# Tuning a minibinder against TsaE

The target is the tRNA threonylcarbamoyladenosine biosynthesis protein TsaE from unclassified Candidatus Omnitrophota.

Target sequence: MAIDTFETITRSPQETQELGKKFAVSLKKGDIVALFGELGSGKTTMIQGISWGLGVSKDIYVNSPSFVILKEYQGKFPIYHFDLYRLKNFCELTEIGYPDLLDNKGVVLIEWAEKIEKYLDRYIKIEIRYVNLEERRIAIENV

Starting binder: MKGGFEEFLEEAMDLVHDNRNASDEEMKELIRRILEKYGATEEEAPVLFYFLFTFYKIVRLSANR

Structure prediction before any mutation:
């Protein structure tokens, strides 16, 4: 995929989810998606859409793994959903599936990626900015 | 355990990143030494090991896209 920059405005959580679903069509195994935005801006809503676009059942509860570092969902390939918001408070992590998770078998989705962004070489950057109560500006860029 | 957690984490991530081309076994040993140096407790060590090793995998994956 060539380097693309895409930006749009969504006017509801449902539109953000639909954007995520459409964006997911372009994702391949090994892709890393880093999501940025204020609390409540719609990062998890976007991830719900992405997960649905990758084939995760809508009956599966996709939520922020705020009290764990990682959640895994199974779509047409594994989805590794990281949340780095509460990194220092994860002393009771119970997730297993250690290193094999990332053998280039699935897609990595990272919420609150600010702390690790400087260490990443190639990734897809999604920025979600608050425009008003209902609207979000969502920018997607291949880095 | 020691001083500022944020300072520790930044230094640890820097070291892991600098050694990102190491083998998995070499990286596990590096992380063990990092955690020992900073005095991670028995409760902290497994969680920090998990994070740092996962971080190493993400960094390698991002370089190989």

Every structure here is computed, and each swap's effect is inferred from those predictions rather than measured.

## Trial 1

Swapping binder Asp14 to Met and Ser62 to Asp ranks far worse, so the starting design remains the incumbent. Asp14 normally hydrogen-bonds to target Tyr119, while Ser62 sits against target Leu120 and bonds to the backbone of Asp121 and Arg122. The variant has no reliable pose. A carboxylate beside target Asp121 could be repelled, but either swap may be responsible.

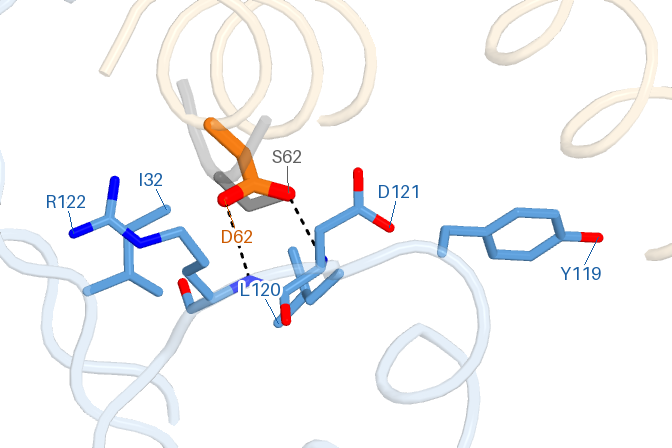
Ser62 to Asp near target Leu120, Asp121 and Arg122, with the old side chain gray, the new one orange and target residues blue. Throughout, dashed lines are the polar contacts of just the one model drawn; some don't hold up in repeat predictions, and the text doesn't count them.

## Trial 2

Val47 to Phe and Phe49 to His, both in the binder's third helix, leave the ranking about level. Phe47 keeps valine's contact with target Phe90 and also reaches Ile69 and Leu93. His49 hydrogen-bonds to target Tyr98, where Phe49 had no consistent partner. The extra contacts bring no clear gain, and the incumbent stays.

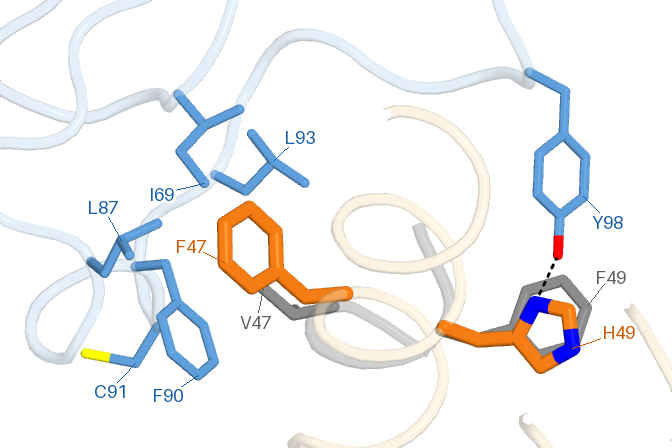
Val47 to Phe and Phe49 to His, with target Ile69, Phe90, Leu93 and Tyr98.

## Trial 3

With Met13 to Leu and Arg65 to Gln, predicted binding is essentially unchanged. Leu13 still meets target Tyr119 and adds Ile116. At the binder's tail, Gln65 trades a salt bridge to target Asp31 for hydrogen bonds with target Gly30 and Arg122, perhaps an even exchange. Neither swap is kept.

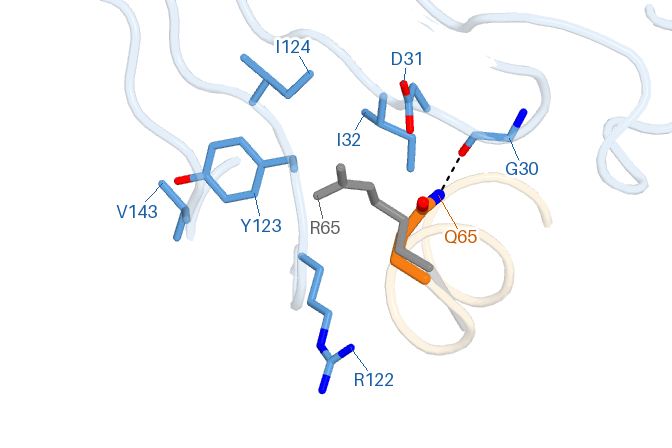
Arg65 to Gln beside target Gly30, Asp31 and Arg122.

## Trial 4

Glu6 to Gln with Phe55 to Asp is strongly disfavored by the calculation. In the incumbent, Glu6 pairs with target Lys115, and Phe55 rests on target Ile116 and Tyr119. The variant cannot be placed with confidence, but burying a charge against that nonpolar patch seems the likelier cost.

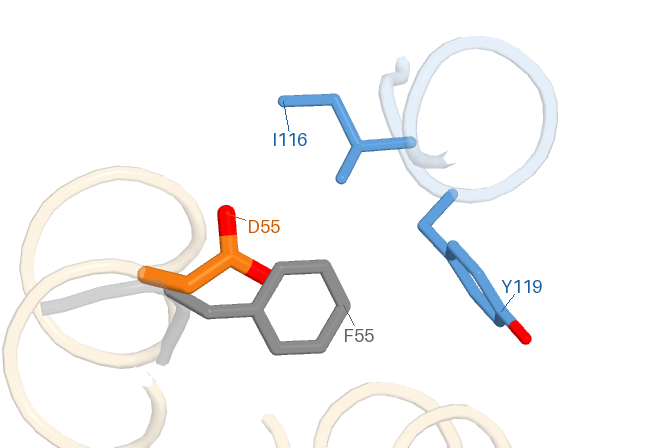
Phe55 to Asp, overlaid on the incumbent's pose, with target Ile116 and Tyr119.

## Trial 5

Glu6 to Gln, now with Thr54 to Lys, ranks worse. The salt bridge to target Lys115 becomes a hydrogen bond, and binder position 54 moves from target Phe82 to Leu70. Lysine may be ill suited to such hydrophobic neighbors, though the lost charge pair could also contribute.

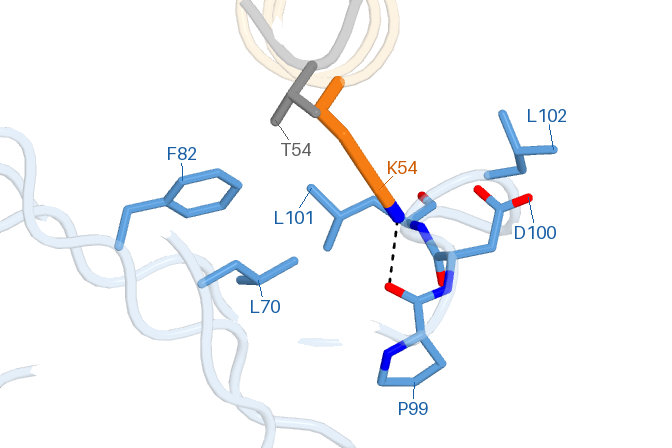
Thr54 to Lys among target Leu70, Phe82 and Pro99.

## Trial 6

Changing Glu10 to Ala and Phe55 to Met makes little difference to the ranking, and the incumbent stands. Ala10 gives up the salt bridge to target Lys118, which suggests that it is dispensable. Met55 keeps target Ile116 and touches Phe82 in place of Tyr119, so a flexible hydrophobe can apparently stand in for the ring.

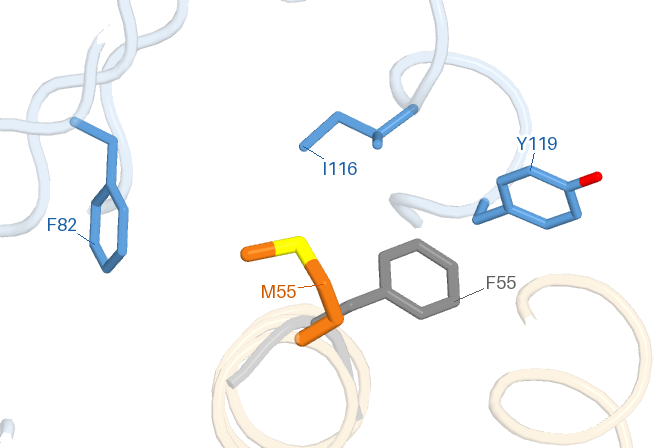
Phe55 to Met with target Phe82, Ile116 and Tyr119.

## Trial 7

Tyr50 to Arg and Phe55 to Lys are predicted to diminish binding sharply. Both put charges where binder rings lay against the target, Tyr50 on Tyr98 and Phe55 on Ile116 and Tyr119, and no trustworthy pose emerges. With methionine tolerated and variants of either charge faring badly, position 55 probably needs to stay nonpolar.

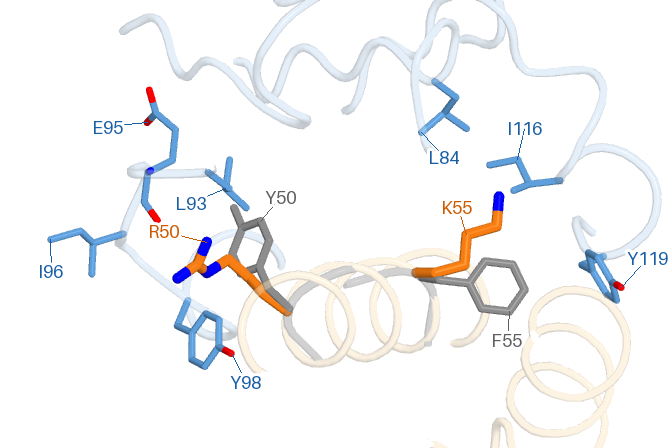
Tyr50 to Arg and Phe55 to Lys, overlaid on the incumbent's pose, with target Tyr98, Ile116 and Tyr119.

## Trial 8

Asp14 to Leu plus Tyr50 to Met ranks alongside the incumbent and is not adopted. Met50 holds on to target Tyr98 and adds Ile96. Leu14 loses the hydrogen bond to target Tyr119 and only grazes it. That tolerance points to Ser62 to Asp as the more damaging swap in trial 1.

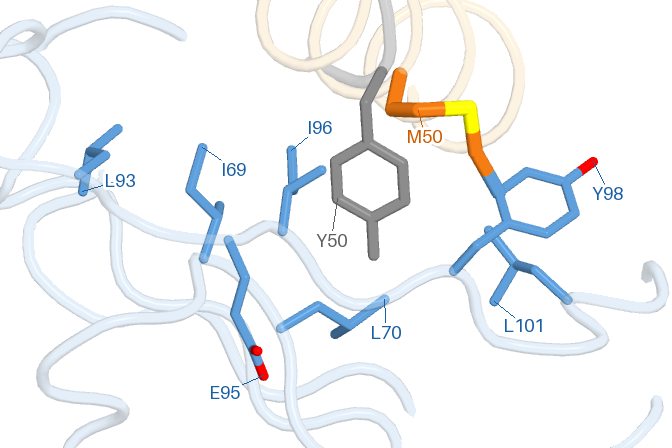
Tyr50 to Met near target Ile96 and Tyr98.

## Trial 9

Val47 to Phe with Thr54 to Leu ranks better and becomes the incumbent. Phe47 lies against target Leu93, where valine met Phe90. Leu54 retains target Phe82 and extends to Pro99, plausibly covering this greasy surface better than a small, polar threonine. Phe47 brought no gain with a different partner in trial 2, which hints at leucine without isolating it.

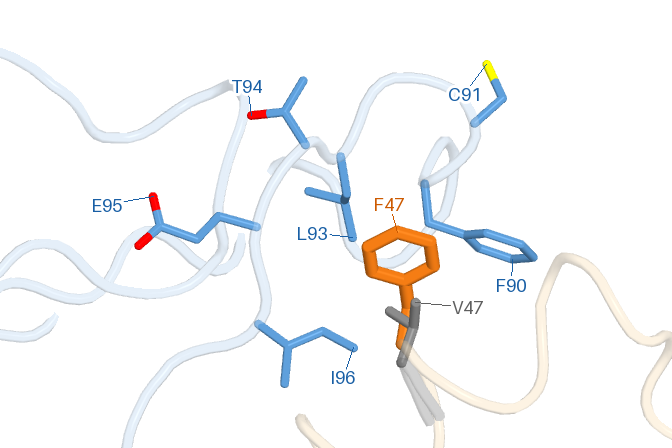
Val47 to Phe beside target Phe90, Leu93 and Ile96.

## Trial 10

Phe49 to His and Tyr50 to Gly are predicted to boost binding, and both are carried forward. In the outgoing incumbent, Tyr50 contacts target Ile69, Ile96, Gly97 and Pro99; glycine surrenders nearly all of that. In return, the previously idle position 49 packs and hydrogen-bonds with target Tyr98. Binder Phe53 shifts from target Pro99 to Tyr98, binder Pro46 meets target Glu95, and binder Leu54 gains target Ile96. Removing the bulky ring may let this target loop settle differently along the helix, although the two swaps share the credit.

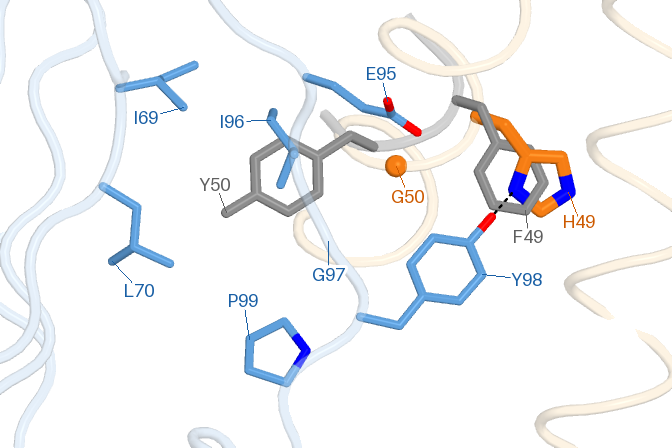
Tyr50 to Gly and Phe49 to His along target Glu95 through Pro99.

## Trial 11

The calculation is indifferent to Pro46 to Glu with Leu54 to Val, so neither is retained. Glu46 still touches target Glu95 but brings like charges together. Val54 keeps target Pro99 and exchanges Ile96 for Phe82. A smaller hydrophobe seems acceptable here, unless opposing effects are cancelling.

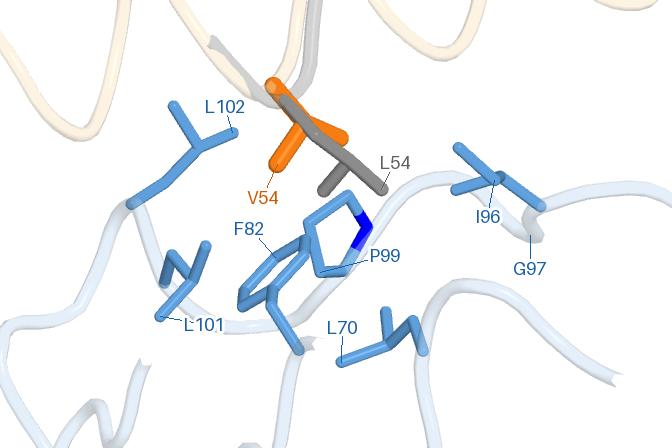
Leu54 to Val with target Phe82, Ile96 and Pro99.

## Trial 12

After Leu9 to Phe and Phe47 to Tyr, predicted binding is much weaker. The incumbent's Phe47 nestles among target Leu87, Phe90, Leu93 and Ile96, whereas tyrosine moves over to target Cys91 and Thr94, perhaps because its hydroxyl resists burial. Phe9 keeps target Leu87 and adds Lys115, and its extra bulk could also disturb the fit.

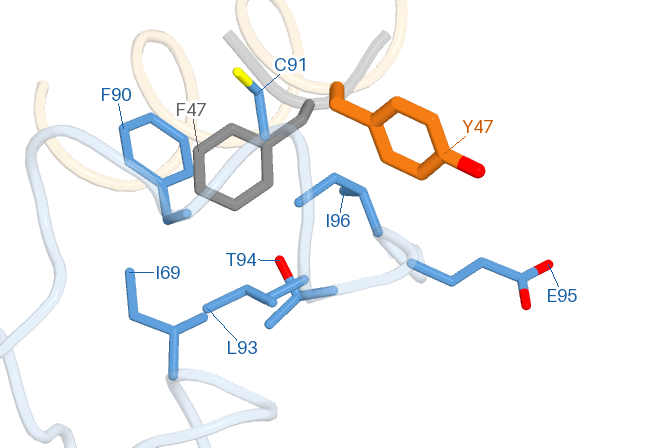
Phe47 to Tyr among target Phe90, Cys91, Leu93 and Thr94.

## Trial 13

The calculation disfavors Glu43 to Arg combined with Ser62 to Ala. Binder loop position 43 goes from no stable contact to skimming target Cys91 and Glu92, and nearby packing rearranges. Ala62 stays on target Leu120 but loses the hydrogen bonds to the Asp121 and Arg122 backbone, suggesting that serine's hydroxyl helps seat the helix end.

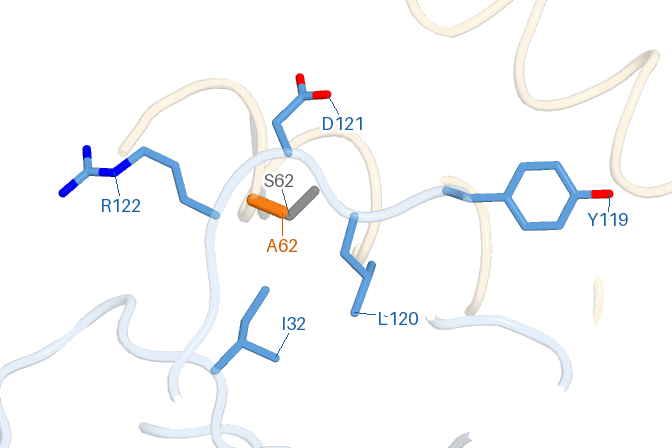
Ser62 to Ala beside target Leu120, Asp121 and Arg122.

## Trial 14

Ser62 to Ala, this time with Arg65 to Asn, also ranks worse. Ala62 loses the same hydrogen bonds, and Asn65 forfeits the salt bridge to target Asp31 while bonding through its backbone to target Arg122. Since glutamine was tolerated at binder position 65, the missing serine is the more plausible cause.

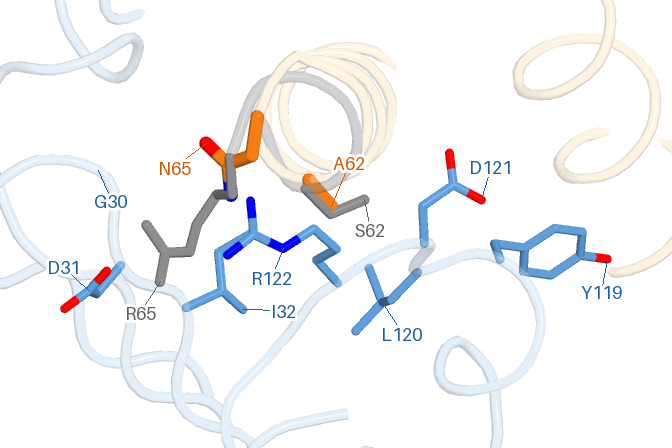
Ser62 to Ala and Arg65 to Asn, with target Asp31, Asp121 and Arg122.

## Trial 15

Lys28 to Ser together with Leu61 to Phe ranks far worse. Position 28, in the binder's second helix, has no lasting target contact either way. Phe61 keeps leucine's partners, target Gly30 and Ile32, and adds Leu102, Asn104 and Val108. Farther up the helix, however, binder Phe47 loses target Leu87 and Leu93, as though the larger ring levers it out of place.

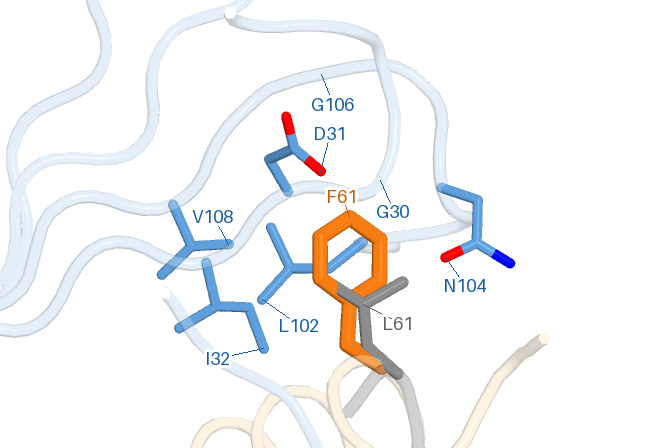
Leu61 to Phe among target Gly30, Ile32, Leu102, Asn104 and Val108.

## Trial 16

Pairing Glu10 to Gly with Leu61 to Phe gives weaker predicted binding. Gly10 drops the salt bridge to target Lys118 and may loosen the first helix. Phe61 again spreads out, reaching target Asp103 and Val108, while binder Pro46 leaves target Glu95, as it also does in trial 15. The shared phenylalanine is the natural suspect, though it is not tested alone.

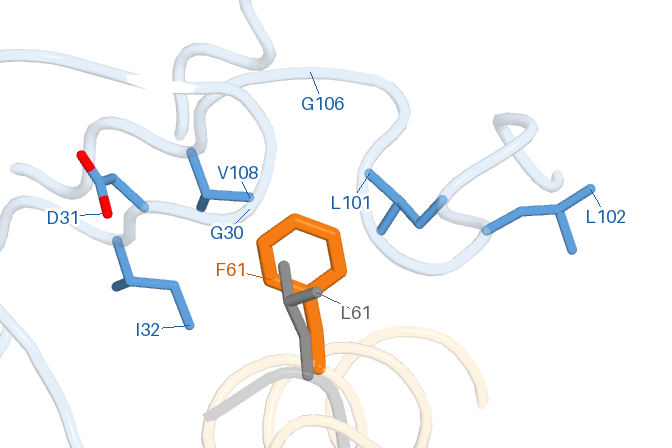
Leu61 to Phe near target Gly30, Ile32 and Val108.

## Trial 17

Leu54 to Met and Val59 to Ala are disfavored by the calculation. Met54 keeps target Pro99 but leaves Ile96 for Leu70 and Phe82, and binder position 59 only brushes target Tyr119 before and after. Other contacts come and go, without clearly explaining the decline.

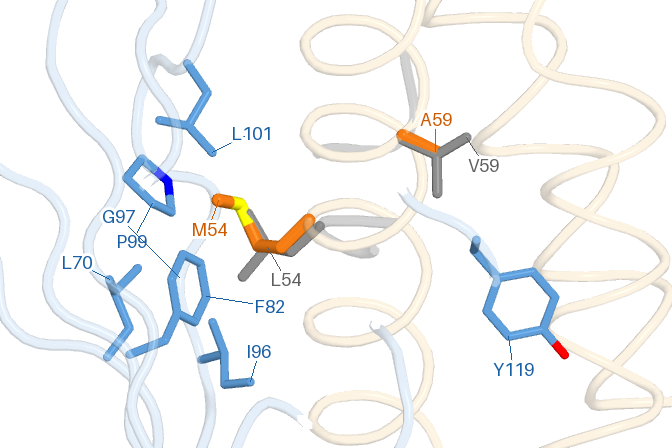
Leu54 to Met and Val59 to Ala, with target Leu70, Phe82, Pro99 and Tyr119.

## What the target wants

The best design is the incumbent from trial 10, carrying Val47 to Phe, Phe49 to His, Tyr50 to Gly and Thr54 to Leu. It ranks far better than the start, and its interface is confidently predicted.

Final binder: MKGGFEEFLEEAMDLVHDNRNASDEEMKELIRRILEKYGATEEEAPFLHGFLFLFYKIVRLSANR

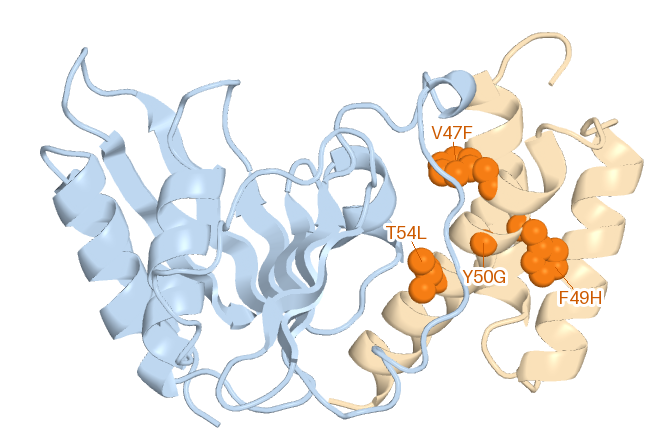
The final complex, with the target pale blue, the binder pale orange and the changed side chains as orange spheres.

The predictions favor a hydrophobic face on the binder's third helix. Phe47 sits among target Leu87, Phe90, Leu93 and Ile96, leucine or valine at 54 covers target Pro99, and phenylalanine or methionine at 55 covers target Ile116. Binder Phe51 and Ile58 extend this face but were never varied. Beside target Tyr98, the favored combination is a hydrogen-bonding His49 with a minimal Gly50. At the helix end, the preference is for a moderately sized Leu61 and for Ser62 bonded to the target backbone.

The first helix adds packing against target Leu87 and Tyr119, while the polar contacts of binder Glu10, Asp14 and the terminal Arg65 appear replaceable. Because every swap came paired, the cautions are inferences: the predictions argue against charge at 54, 55 or 62, tyrosine at 47, phenylalanine at 61, and losing the hydroxyl at 62.